User: A lone tyrosine sits among leucines at this site on the target, an Ig-like SoxY domain-containing protein from Betaproteobacteria.

The target sequence: MAMTLSDLCVPDNPQRRRGLVWAASACWMATHLSGQASSMTDMSSEGIDLVFPRLADTGNAVPLQARIRAPEGTFLKSLRIILPENPNPLALQLKLHGEPQSYQLNTRLRLAASQSVWVVAAFSNGTERANSAPTVITSTACLDDS

The starting 87-residue minibinder: GYYYYFELEITIGSRTITLVIIIEIDDNPRARVRIRAIGSEEAEEAVEEAEAEVEEAEDDNYYYLRFRLRLRGGYYIEMNMLLRRRR

A model of the two together, with the target as the first chain:
Amino acid sequence: MAMTLSDLCVPDNPQRRRGLVWAASACWMATHLSGQASSMTDMSSEGIDLVFPRLADTGNAVPLQARIRAPEGTFLKSLRIILPENPNPLALQLKLHGEPQSYQLNTRLRLAASQSVWVVAAFSNGTERANSAPTVITSTACLDDS
Amino acid sequence: GYYYYFELEITIGSRTITLVIIIEIDDNPRARVRIRAIGSEEAEEAVEEAEAEVEEAEDDNYYYLRFRLRLRGGYYIEMNMLLRRRR
């Protein structure tokens, strides 16, 4: 590639419609914006109700209840449970091959530290919604129940 | 009969378990349910219990599908779905 990084990072052209510079910068910036803009905090929480304890004695088996209702005319395609402070943040992923009208999940989660659980739902129309609930782990002991 | 399936990935500590859950529904006067969890040998060995049941809803165009999965180590997943009946 003969282009330098400074050529790609000079967006001072008032004609932002210039294809080559915008295409290269847009590709790099669009990847960052698209990937970073998929942040769970930017998503609507409508239709996602969570029950999660505010305090837990240990992180070994923290109960979560999630109830998801799809937007009108859509159905739930997938669900993710994310624990951002865990070494592996994706705790659960479901991919559904039906058309549920409503959906309720109960599970136990292993939290590595005090944090918020995030539940992210993807629907048949391509939209995503997310909600979160915090908890504080009060025990200093780490239990391994393998 | 007909069936539903879904793909499930669970991470417990440093371990990741991937399963395909297949629920076969025998559509007769009394719905019967057969469930199977398919995955690697390690994933299947982690499954302590897998149960599913179907119950008719008040609207006979729908039914409830309830599913419970319990894994070694005390983890479990319970799901309850309202689905449209296939004739």

How do they meet?

Model: Every structure and binding outcome here is computed, and none is measured. Binder strand 1 pairs through backbone hydrogen bonds with the target from Ala91 to His97, while strand 6 runs along target Gln101 to Arg108. Binder Phe6, Leu8, Ile77 and Met79 rest against the target's leucines, with Met79 also reaching its Tyr103.

User: What do the binder edits Glu7Ala, Glu9Lys and Glu78Lys do?

Model: They are predicted to be tolerated, with no real change, so the starting design remains the current lead. Position 7 stops packing against target Lys95, but the backbone bonds to Lys95, Gln93 and Asn106 persist, plausibly because they need no particular side chain.

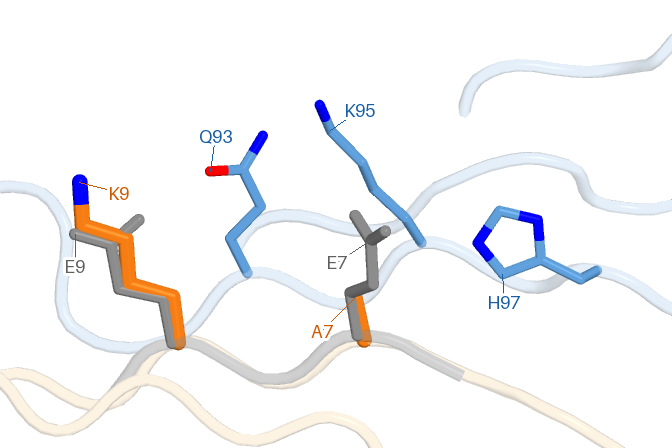
Glu7Ala and Glu9Lys near Gln93, Lys95 and His97, with old side chains gray, new ones orange and target residues blue. Throughout, dashed lines are the polar contacts of just the one model drawn; the text counts only contacts that most of the models share.

User: And Ile10Val with Ile12Leu, in strand 1?

Model: The pair is computed to be unfavorable. Position 10 still grazes target Ala91 and Leu92, while position 12 loses its faint touch on Arg110. Binder Tyr76 also lets go of target Arg108, suggesting that conservative edits can disturb another strand.

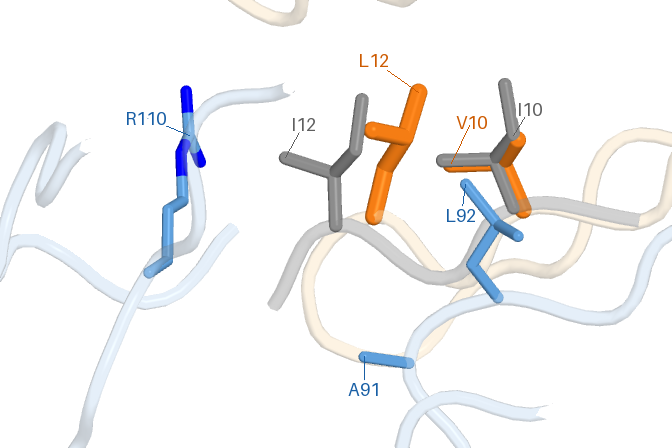
Ile10Val and Ile12Leu with target Ala91, Leu92 and Arg110.

User: What about Glu7Arg with the loop edit Gly13Phe?

Model: This design is predicted to be damaging. Position 7 switches backbone partner from target Lys95 to His97, and binder Glu9 takes over Lys95, so the strand slips out of register. Phe13 loses the glycine's light contact with target Asn88. Either edit could be responsible.

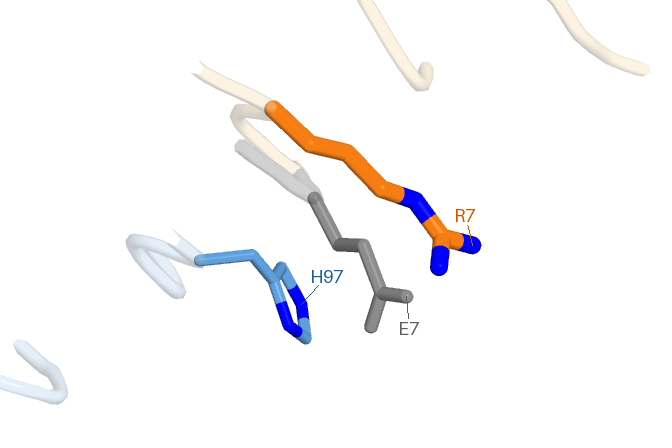
Glu7Arg by target His97, with the old binder laid onto the new pose.

User: How do Glu9Tyr, Tyr76Asp and Ile77Glu fare?

Model: Together they are computed to be unfavorable. Tyr9 adds packing against target Gln93 and Lys95, but Asp76 has only a backbone bond to Arg108, where the tyrosine lay across Asn106, Thr107 and Arg108. Glu77 brings a charge against target Leu105, probably a poor substitute for isoleucine.

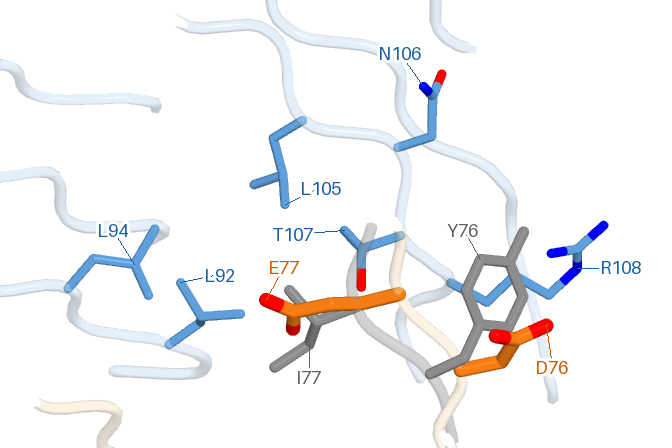
Tyr76Asp and Ile77Glu near target Leu105 to Arg108, with the old binder overlaid on the new pose.

User: Thr11Phe with Tyr75Gln?

Model: These are predicted to be damaging, and the pose moves. Phe11 keeps its pairing with target Ala91 but lacks the threonine's hydrogen bond to the Leu90 backbone and its contact with Asn88. Gln75 trades target Arg110 for the backbone of Arg108. Either exchange may contribute.

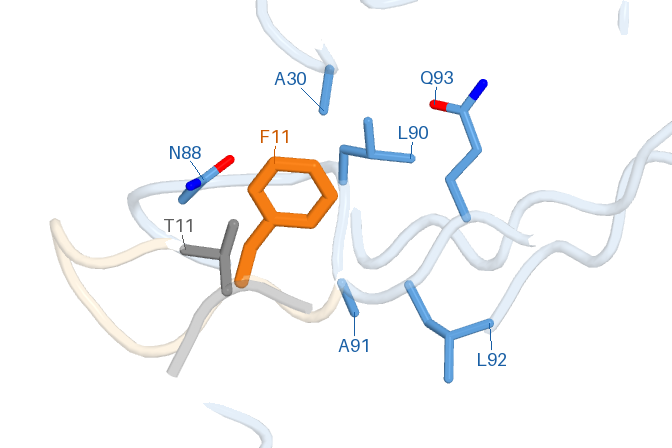
Thr11Phe near target Asn88, Leu90 and Ala91, with the old binder overlaid on the new pose.

User: What happens with Ala37Pro, Met79Ile and Met81Ala?

Model: The set is predicted to be tolerated but neutral, and is not carried forward. Position 37, in strand 3, has no lasting target contact either way. Ile79 keeps target Leu94 and Tyr103 while losing Leu105, and Ala81 still reaches Tyr103, so most of the nonpolar contact survives.

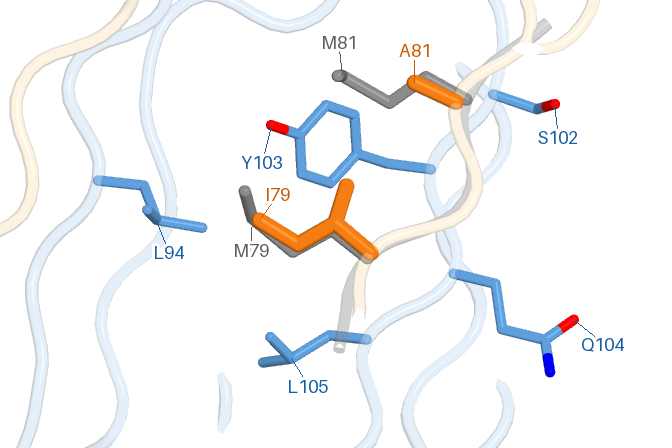
Met79Ile and Met81Ala near target Leu94, Tyr103 and Leu105, with the old binder overlaid on the new pose.

User: And Leu8Thr with Thr11Leu?

Model: That is computed to be strongly unfavorable. The smaller, polar Thr8 only brushes target Leu92 and Leu94, and Leu11 loses the threonine's hold on Asn88, Leu90 and Ala91. Binder Phe6 and Met79 also leave target Leu94, as though the hydrophobic cluster loosens.

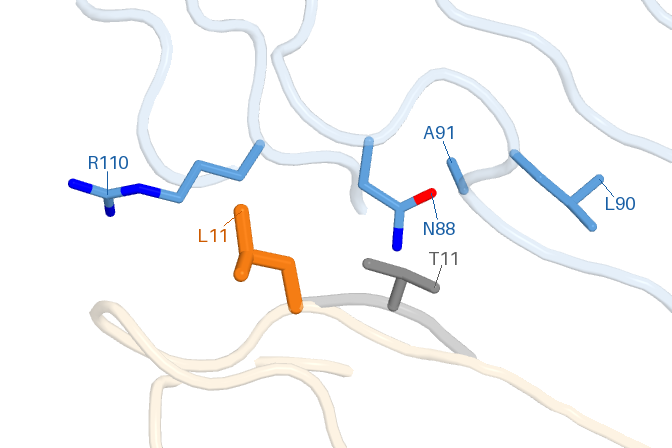
Thr11Leu with target Asn88, Leu90, Ala91 and Arg110.

User: What of Phe6Tyr, Glu7Lys and Met79Pro?

Model: They are predicted to be severely damaging. The strand slips again, taking position 6 from target Leu94 and Leu96 to Gly98, and position 7 from Lys95 to His97. Pro79 retains only target Tyr103. Proline lacks a backbone NH and suits strands poorly, though its share is not isolated.

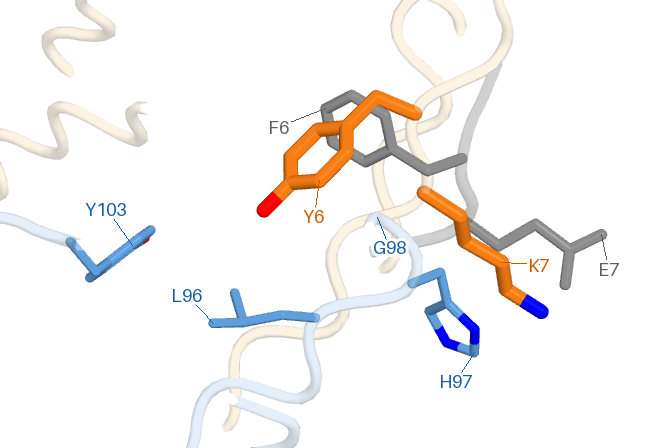
Glu7Lys and Phe6Tyr near target Leu96, His97 and Gly98, with the old binder overlaid on the new pose.

User: Glu9Asp, Tyr62Leu and Leu83Pro?

Model: This design is computed to be highly unfavorable. The original residues meet target Gln93, Gln101 and Pro100 respectively, but the edited binder cannot be placed reliably. Aspartate and proline may weaken the pairing strands, though no contacts are available to confirm it.

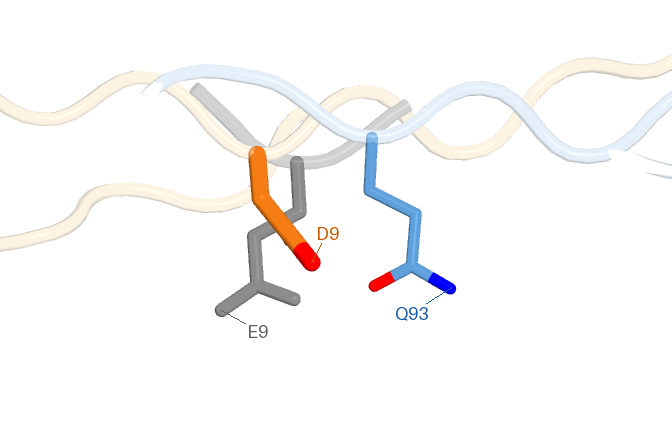
Glu9Asp with target Gln93.

User: How about Met79Ile with Leu83Phe, both in strand 6?

Model: The combination is predicted to be very damaging. Ile79 holds only target Tyr103, Phe83 loses the leucine's contact with Pro100, and strand 1 shifts register. Since Met79Ile is tolerated in an earlier design, suspicion falls on the bulkier Phe83 or on the two together.

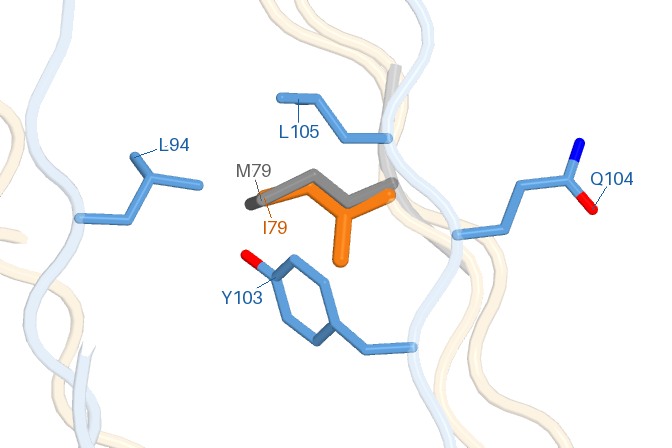
Met79Ile with target Leu94, Tyr103, Gln104 and Leu105.

User: And Glu9Lys with Asn80Leu?

Model: These are computed to be sharply unfavorable. Both backbone pairings, with target Gln93 and Gln104, remain, so the contacts offer no explanation. Glu9Lys appears in a tolerated design, which points toward Asn80Leu without proving it.

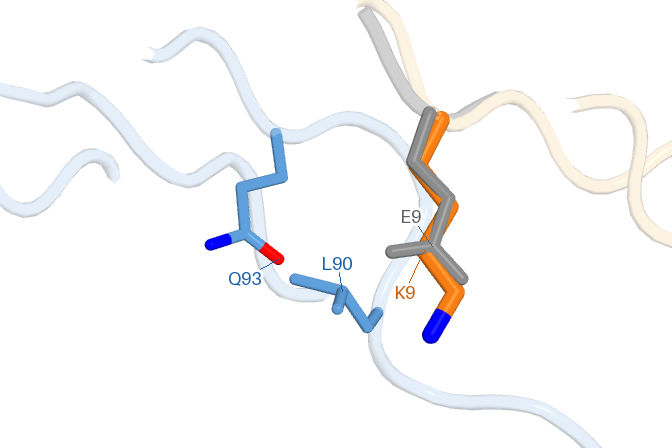
Glu9Lys with target Leu90 and Gln93.

User: What do Tyr75Trp and Ile77Phe do?

Model: They are predicted to be advantageous, and this design becomes the current lead. Phe77 spans target Leu92 and Leu105, where isoleucine reaches only Leu105. Trp75 gives up the hydrogen bond to target Arg110 and lightly touches Thr107 and Arg108. Binder Tyr5 loses its backbone bond to target His97, and binder Met79 leaves Tyr103. Wider coverage of the leucines may outweigh those losses, but neither edit is tested alone.

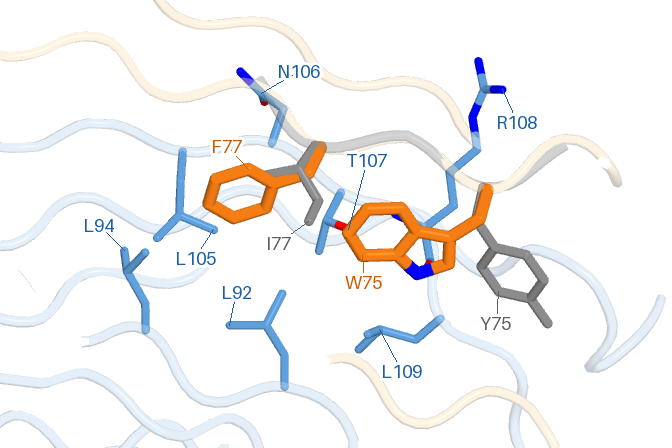
Tyr75Trp and Ile77Phe with target Leu92, Leu105, Thr107 and Arg108.

User: From there, Tyr5Phe, Glu9Gln and Phe77Arg?

Model: The result is computed to be strongly unfavorable, with no dependable pose. The edits remove the hydroxyl of Tyr5 beside target His97, neutralize the residue paired with Gln93, and put a charge where Phe77 meets Leu92 and Leu105. That charge seems the likeliest problem.

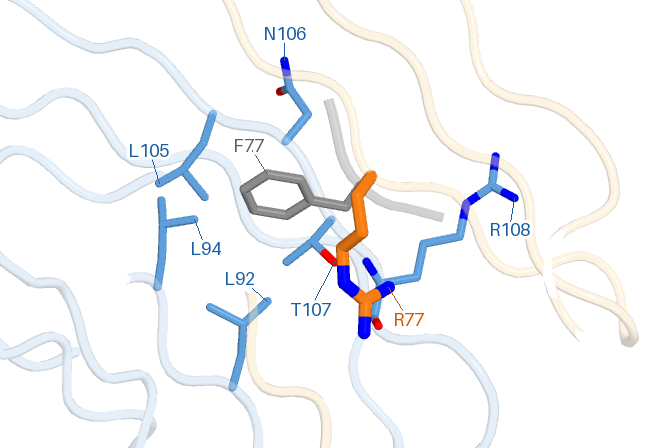
Phe77Arg near target Leu92 and Leu105, with the variant laid onto the earlier design's pose.

User: What about Tyr4Leu, Tyr5Asp and Arg86Met?

Model: This set is computed to be favorable and joins the current lead. Leu4 settles against target Pro100, whereas the tyrosine only skims His97 and Gly98. Asp5 restores backbone pairing with His97, and loop position 86 still has no stable contact. Binder Met79 regains target Tyr103, while binder Glu7 stops packing against Lys95. This end of strand 1 seems better seated, though the credit cannot be divided.

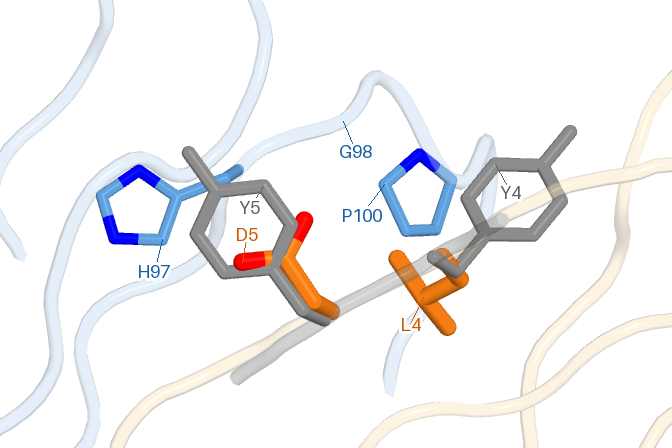
Tyr5Asp and Tyr4Leu with target His97, Gly98 and Pro100.

User: Leu8Thr and Thr11Leu, now with Asn80Met?

Model: They are predicted to be severely damaging, and no trustworthy pose emerges. In the current lead, Leu8 covers target Leu92 and Leu94, Thr11 bonds to Leu90 and Ala91, and Asn80 pairs with Gln104. The outcome echoes the earlier design with the same strand 1 edits, so it says little about Met80.

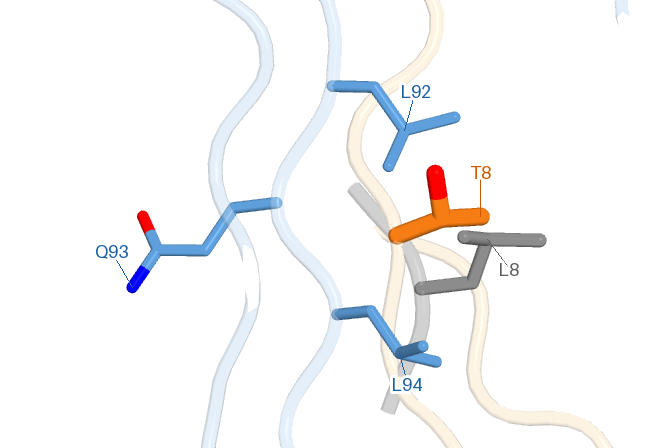
Leu8Thr near target Leu92, Gln93 and Leu94, with the variant laid onto the earlier design's pose.

User: How do Phe6Asn, Glu9Asp and Leu82Thr compare?

Model: Against the current lead, they are computed to be highly unfavorable. Asn6 keeps target Leu96 but loses Leu94. Asp9 still pairs with target Gln93, and position 82 changes partner from Gln101 to Ser102. A polar amide replacing a ring among leucines is a plausible cause.

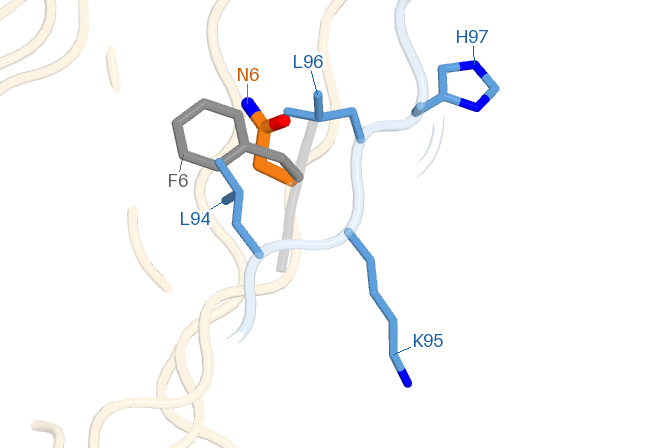
Phe6Asn with target Leu94, Lys95, Leu96 and His97.

User: And Tyr2Asn, Leu4Gly and Glu7Ala?

Model: This design is predicted to be very damaging. Position 2 loses its slight contact with target Glu99 and Pro100, Gly4 leaves Pro100, and Ala7 slides from Lys95 to His97. With Glu7Ala tolerated earlier, the flexible glycine may be what frees the strand, although Asn2 could contribute.

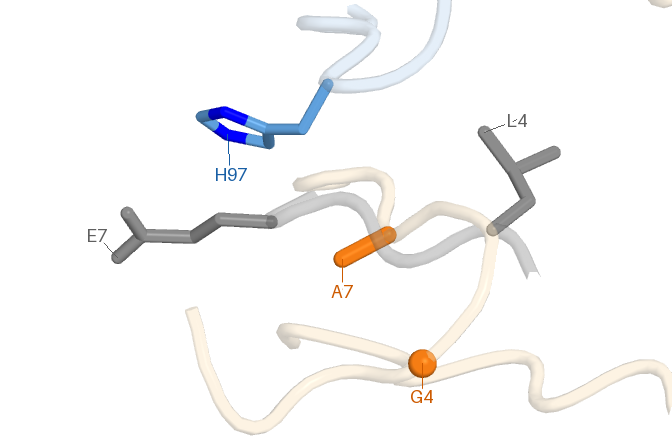
Glu7Ala and Leu4Gly with target His97, the old binder overlaid on the new pose.

User: Phe77Arg with Glu78Val?

Model: The pair is computed to be strongly unfavorable. The binder adopts a different pose, in which these positions abandon target Leu92, Leu105 and Asn106 for His97. Every design with a charge at position 77 fares worse, consistent with a need for a nonpolar side chain.

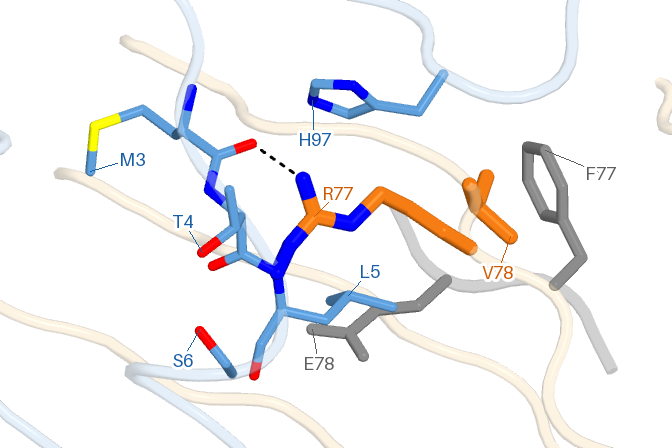
Phe77Arg and Glu78Val with target His97 and Met3 to Ser6, the old binder overlaid on the new pose.

User: What about Tyr76Asp with Met81Thr?

Model: These edits are predicted to be severely damaging. Asp76 forms a salt bridge with target Arg108 but loses the tyrosine's packing and backbone pairing there. Position 81 moves from target Pro100 to Ser102 and Tyr103, and binder Met79 loses target Leu94. The new charge pair apparently cannot repay those losses.

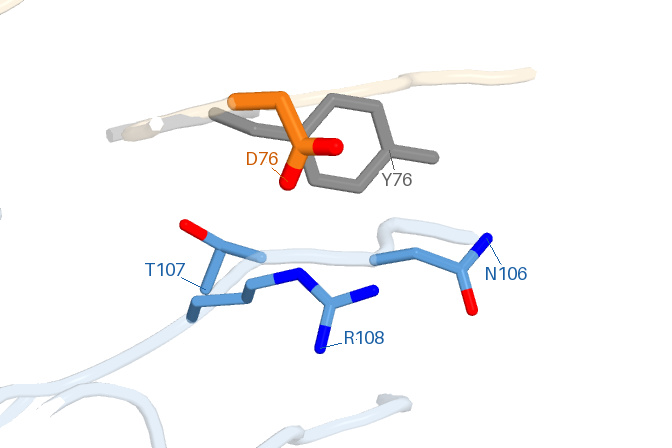
Tyr76Asp with target Asn106, Thr107 and Arg108.

User: Which design is best overall?

Model: It is the current lead, carrying Tyr4Leu, Tyr5Asp, Tyr75Trp, Ile77Phe and Arg86Met: GYYLDFELEITIGSRTITLVIIIEIDDNPRARVRIRAIGSEEAEEAVEEAEAEVEEAEDDNYYYLRFRLRLRGGWYFEMNMLLRRMR

It is computed to be far more favorable than the start. In its confidently modelled interface, Trp75 lies against target Leu92 and hydrogen bonds to the Arg108 backbone.

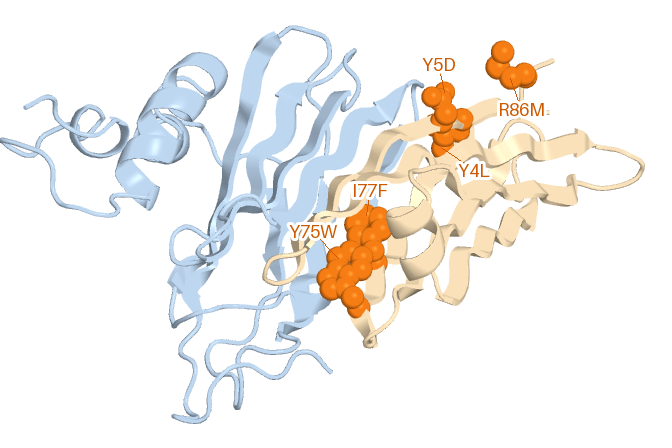
The final complex, with the target pale blue, the binder pale orange and side chains that differ from the start as orange spheres.

User: So what does this target want from a binder?

Model: The predictions favor two strands paired with the target's backbone, with nonpolar side chains covering its leucines: binder Phe6 on Leu94 and Leu96, Leu8 on Leu92 and Leu94, Trp75 on Leu92, Phe77 on Leu92 and Leu105, and Met79 on Leu94 and Tyr103. At one end, they favor binder Leu4, Met81 and Leu83 around target Pro100, with Asp5 paired to His97. At the other, they favor the small, hydrogen-bonding Thr11 by target Leu90 and the aromatic Tyr76 against Arg108.

Binder positions 7, 9 and 78 work mainly through their backbones and accept some substitutions, whereas Asn80 seems worth keeping. Because the edits come in groups, each rule is an inference, but the predictions favor avoiding charge at 77, aspartate at 76, polar residues at 6 and 8, bulk at 11, and new proline or glycine in the pairing strands.